The target is the retrotransposon gag domain-containing protein from Plectus sambesii.

Target sequence: MNLLLPALPQFNGNDEDFPSWLAQFSAALHYSKVEKSEEKRNLLLMCISQRVGCTLISVCKQKNVATEVDFDELMLQLTLNYRTTPIQLAEYNRLFSLRQQPGQSAREFASQIGHIAGYCQFPIDLKRVQAIVFSMGFWDDNICAQLIQRDHKSMEPALQLARQLESIGIEMKRTSGNRPAN

Starting binder: MSKEEMKKVLEELLDEFIEFLAKNNLSFKKARRLFPMFGYLLFMAKAGGESEEKLRKFLKEIFSA

Every structure and every effect on binding described here comes from computation, not from experiment.

In the binder's first helix, E11 forms a salt bridge with the target's R128. Should we worry that E11P might wreck binding?

Prediction: Yes, binding is expected to worsen. P11 only grazes the target's I124, the salt bridge is gone, and the binder shifts position. Proline lacks a backbone NH and tends to bend a helix, so it probably disturbs more than one contact. We keep the starting design.

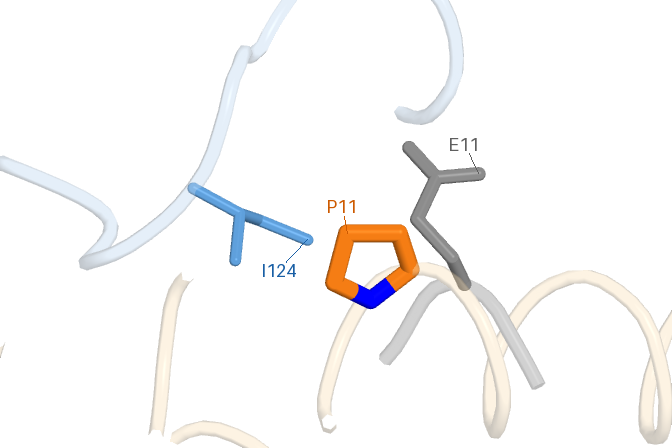
E11P near the target's I124, with the old binder laid onto the new pose; in the close-ups the old side chain is gray, the new one orange and target residues blue. Throughout, dashed lines are the polar contacts of just the one model drawn; the discussion ignores those that don't recur across predictions.

The binder's F17, in helix 1, rests against the target's M136, while F35, in helix 2, nestles among the target's F96, V129, I132, V133 and M136. Assume F17H and F35Y are introduced together. Does binding drop?

Prediction: Yes, it is predicted to drop sharply, and the candidate has no reliable placement on the target. Both substitutions bring polar groups to a greasy surface, which may be the trouble, but we cannot divide the blame. Neither is kept.

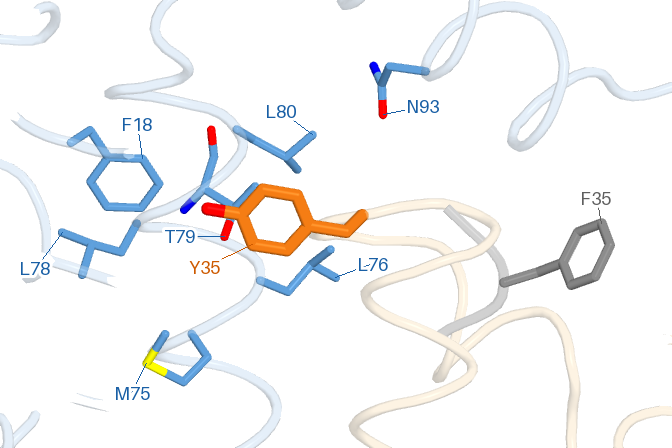
F35Y, with the variant laid onto the earlier design's pose and the target's F18, M75, L76, L78, T79, L80 and N93 drawn.

The binder's E50 sits in a loop and makes no lasting contact with the target. Is E50K an upgrade?

Prediction: No, more of a sidegrade. K50 just brushes the target's D72. Opposite charges attract, but a glancing encounter at the exposed edge probably adds little. The starting design stays.

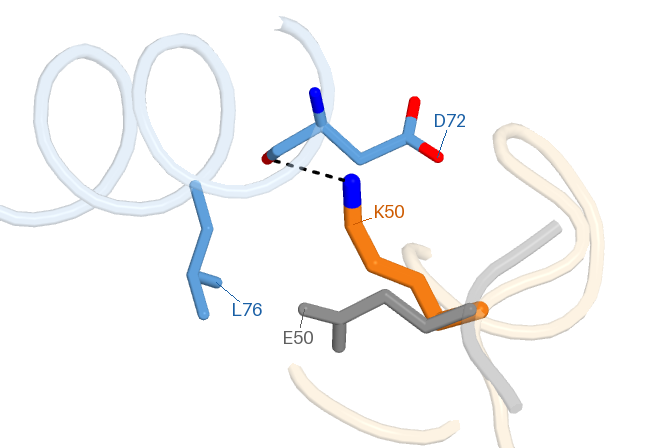
E50K near the target's D72 and L76, with the old binder laid onto the new pose.

In helix 2, the binder's R32 forms a salt bridge with the target's D141 and a hydrogen bond to the backbone of M136. It also lies against the target's R99, a like charge. Is there reason to fear R32H?

Prediction: Yes, modelled binding weakens. H32 keeps the backbone bond and gains a hydrogen bond to R99, but the salt bridge disappears. Reaching D141 seems to matter more than relieving the repulsion, and histidine is short and mostly uncharged. R32 stays.

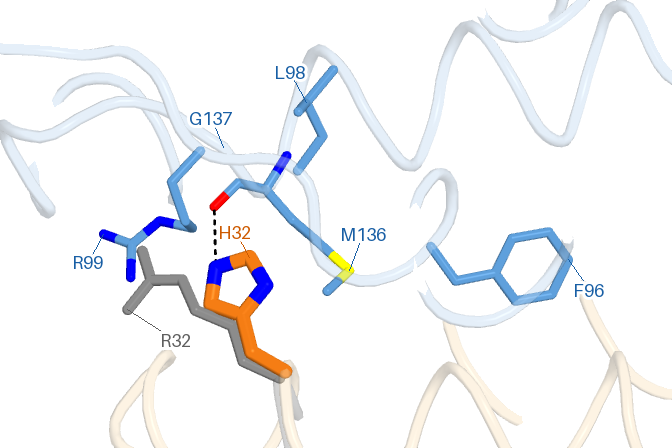
R32H among the target's F96, L98, R99, M136 and G137, with the old binder laid onto the new pose.

Farther along helix 2, the binder's F43 leans on the target's L89 and Y92. Suppose we make F43M. Does binding fall?

Prediction: No, it should stay level. M43 covers the same residues and reaches the target's Q88 too. A flexible hydrophobic chain can apparently stand in for the ring, but with no clear gain it is not adopted.

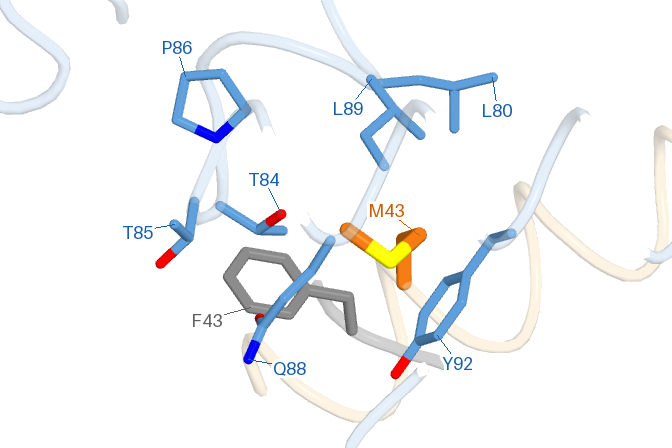
F43M beside the target's L80, T84, T85, P86, Q88, L89 and Y92.

Return to the binder's E11 and its salt bridge with the target's R128. Is E11D an upgrade?

Prediction: Yes, a computed upgrade. D11 keeps the salt bridge and adds a hydrogen bond to R128 involving the backbone. Nearby, the binder's L10, F17 and I18 pick up the target's V129, I132 and I148, respectively, though some other contacts lapse. The shorter side chain may let helix 1 settle differently. This becomes the best design so far.

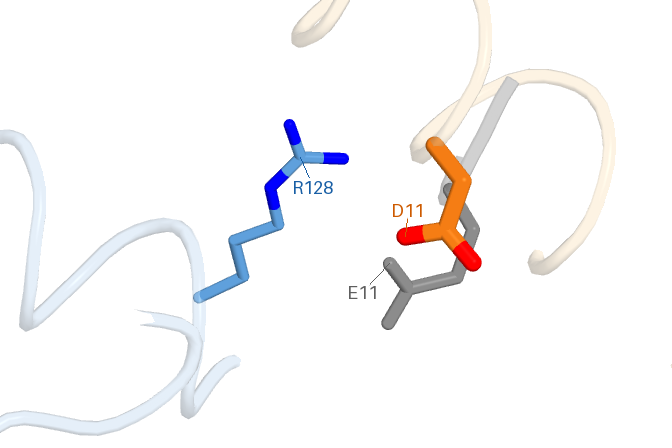
E11D beside the target's R128.

The binder's D11 now holds the target's R128 by both salt bridge and hydrogen bond. Should D11S make us nervous?

Prediction: No, it should enhance binding. S11 hydrogen-bonds to R128 without a salt bridge. The binder's L10 gains the target's P123 and the backbone bond from binder A22 to target Q149 returns, while the binder's K3 and M6 lose their contacts. A charge seems unnecessary here, although the contacts do not clearly explain the gain. We carry S11 forward.

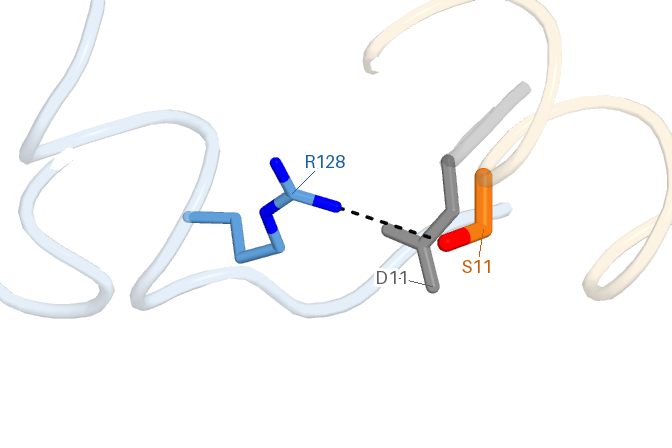
D11S beside the target's R128.

The binder's F28, in helix 2, lies against the target's D141, C144 and A145, while K54, in helix 3, has no consistent partner on the target. Assume we introduce F28M and K54E. Does binding drop?

Prediction: No, it is predicted to rise. M28 keeps D141 and C144 and trades A145 for the target's M136 and I148, while E54 stays off the interface. Methionine may mould better to this hydrophobic patch, but the charge reversal could also contribute, and neither is tested alone. Both enter the best design so far.

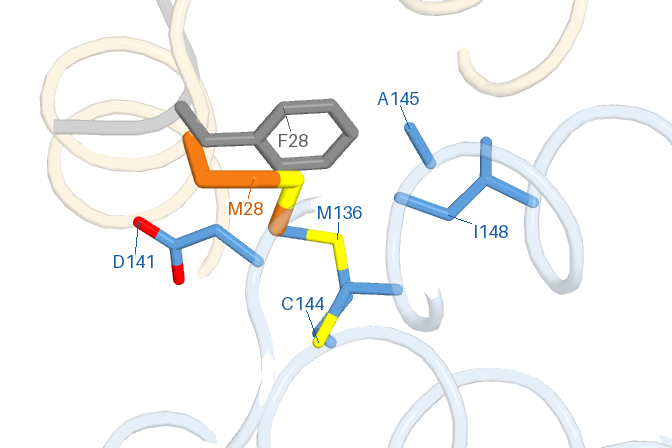
F28M among the target's M136, D141, C144, A145 and I148.

The binder's S11 hydrogen-bonds to the target's R128. Its K46, in helix 2, hydrogen-bonds to the target's Q88 and touches Y92, Q121 and P123. Is S11E with K46R an upgrade?

Prediction: No, a sidegrade in the model. E11 turns to the target's I124 and the backbone of D125. R46 gives up Q88 and Y92, stays against Q121 and P123, and bonds to the Q121 backbone. Each swaps one hydrogen bond for another, perhaps an even trade. Neither is kept.

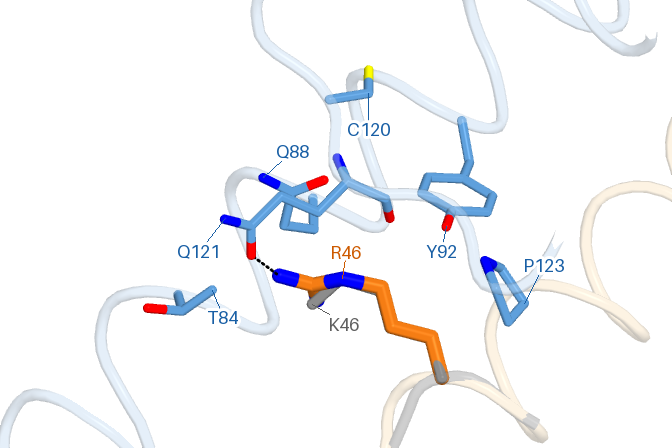
K46R near the target's T84, Q88, Y92, C120, Q121 and P123.

In the best design so far, the binder's F43 spans the target's T85, Q88, L89 and Y92. Should we worry about F43E?

Prediction: Yes, binding is predicted to suffer. E43 holds on to Y92 alone. Since methionine is tolerated, the likely problem is a shorter, charged side chain that leaves L89 and its neighbours poorly covered. F43 stays.

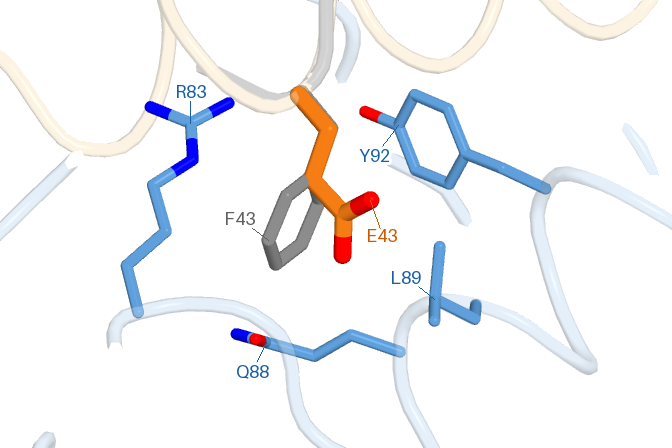
F43E near the target's R83, Q88, L89 and Y92, with the old binder laid onto the new pose.

The binder's S11 bonds to the target's R128, and its P36, in helix 2, only skims the target's F96 and S97. Suppose we combine S11E with P36V. Does binding fall?

Prediction: No, it is expected to hold steady. E11 again meets I124 and the D125 backbone, and V36 settles against S97. Glutamate at 11 now looks acceptable, although moving away from it helped earlier, so its effect may depend on the rest of the binder or be masked by the accompanying substitution. The pair is not adopted.

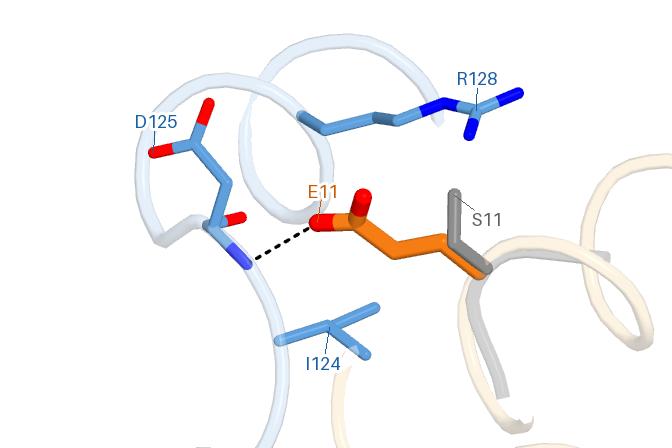
S11E beside the target's I124, D125 and R128.

In helix 2, the binder's L42 sits against the target's F96 and I124. Is L42F an upgrade?

Prediction: No, a predicted downgrade. F42 keeps those partners and adds the target's Y92, F122 and V129, but the binder's S11 loses its bond to R128 and its K46 loses P123. The bulkier ring may pry neighbouring contacts apart, so touching more need not mean fitting better. L42 stays.

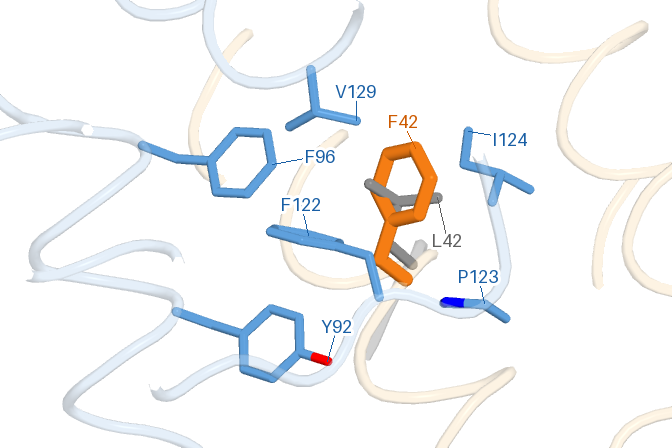
L42F among the target's Y92, F96, F122, P123, I124 and V129.

In helix 1, the binder's D15 forms a salt bridge with the target's R128, close to the like-charged D151. Its F35 sits among the target's F96, I132, V133 and M136. Might D15Y with F35R wreck binding?

Prediction: Yes, modelled binding is far worse, and no dependable arrangement of the complex emerges. Putting a charge into that hydrophobic patch is probably costly, but the salt bridge is removed too, and the effects cannot be separated. Both are dropped.

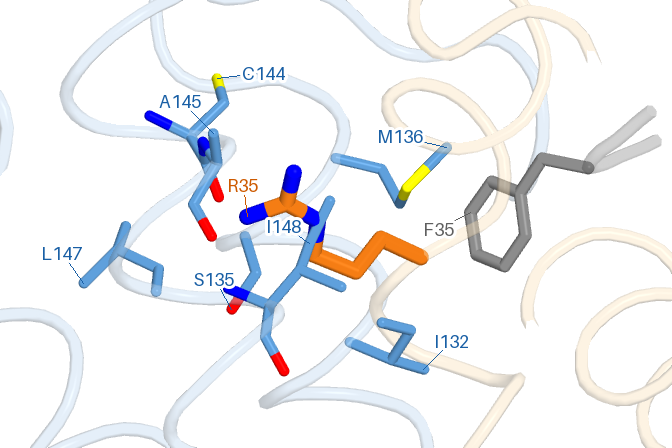
F35R, with the variant laid onto the earlier design's pose and the target's I132, S135, M136, C144, A145, L147 and I148 drawn.

Consider again the hydrogen bond from the binder's S11 to the target's R128. Assume S11D is introduced. Does binding drop?

Prediction: No, it should stay about level. D11 restores the salt bridge, while the binder's K7 loses the target's I124. Serine's earlier edge over aspartate does not reappear now that M28 and E54 are present, which suggests a preference that depends on context. We keep S11.

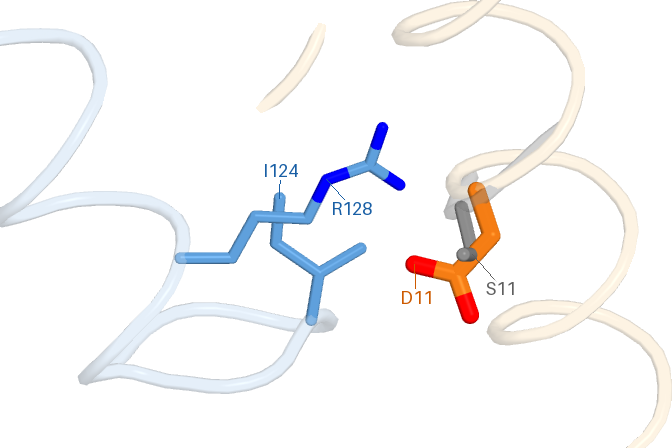
S11D beside the target's I124 and R128.

The binder's F35 still lies among the target's F96, I132, V133 and M136. Is F35N, by itself, an upgrade?

Prediction: No, a severe downgrade in computed binding, with no trustworthy pose. This substitution isolates position 35. Small, polar asparagine presumably cannot fill the hydrophobic space the ring occupies, and losing F35 could also account for the two paired candidates that replace it. F35 stays.

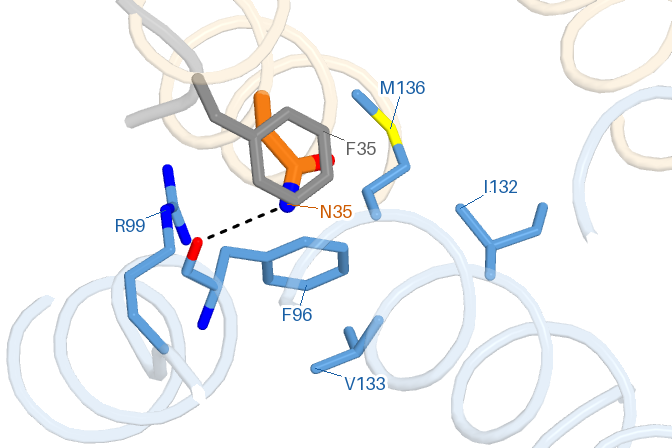
F35N with the target's F96, R99, I132, V133 and M136.

The binder's F43 covers the target's T85, Q88, L89 and Y92. Should we be uneasy about F43Y?

Prediction: No, it seems to leave binding alone. Y43 keeps T85, L89 and Y92, though Q88 slips away, as does the bond from binder S11 to target R128. The ring probably preserves enough packing, while the hydroxyl brings no evident benefit. It is not adopted.

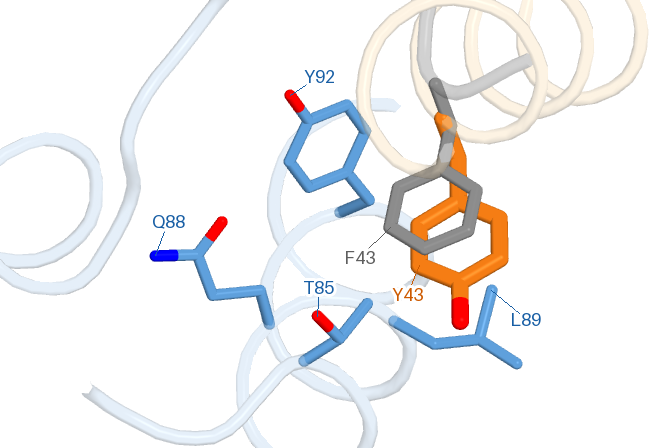
F43Y beside the target's T85, Q88, L89 and Y92.

The best design overall differs from the start by E11S, F28M and K54E. It is predicted to bind far better, through a confidently modelled interface.

Final binder: MSKEEMKKVLSELLDEFIEFLAKNNLSMKKARRLFPMFGYLLFMAKAGGESEEELRKFLKEIFSA

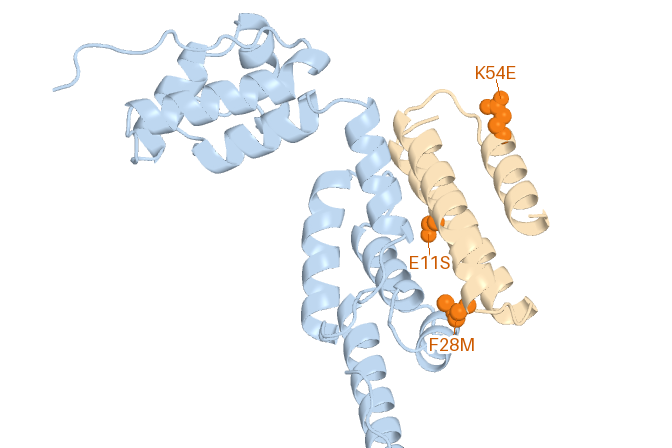
The whole final complex, with the target pale blue, the binder pale orange and the side chains that differ from the start as orange spheres.

So what does this target want? The predictions favor hydrophobic packing from the binder's first two helices, edged with polar contacts. At the centre, they favor phenylalanine at binder position 35, against the target's F96, I132, V133 and M136. Position 42 does better with leucine than with phenylalanine, and 43 takes a large, mostly nonpolar side chain (F, M or Y) over the target's L89 and Y92. Methionine at 28 covers the target's M136 and I148, though its gain comes only in company with E54. The binder's L10, L14, I18 and L21 extend the packing but are untested.

At the edges, the predictions favor arginine at binder position 32, reaching the target's D141, and a polar residue at 11, where serine and aspartate both engage the target's R128. The binder's D15 also pairs with R128 and K46 bonds to the target's Q88, though neither is changed alone. What they disfavor is proline at 11, histidine at 32, extra bulk at 42, a negative charge at 43 and, above all, giving up the phenylalanine at 35.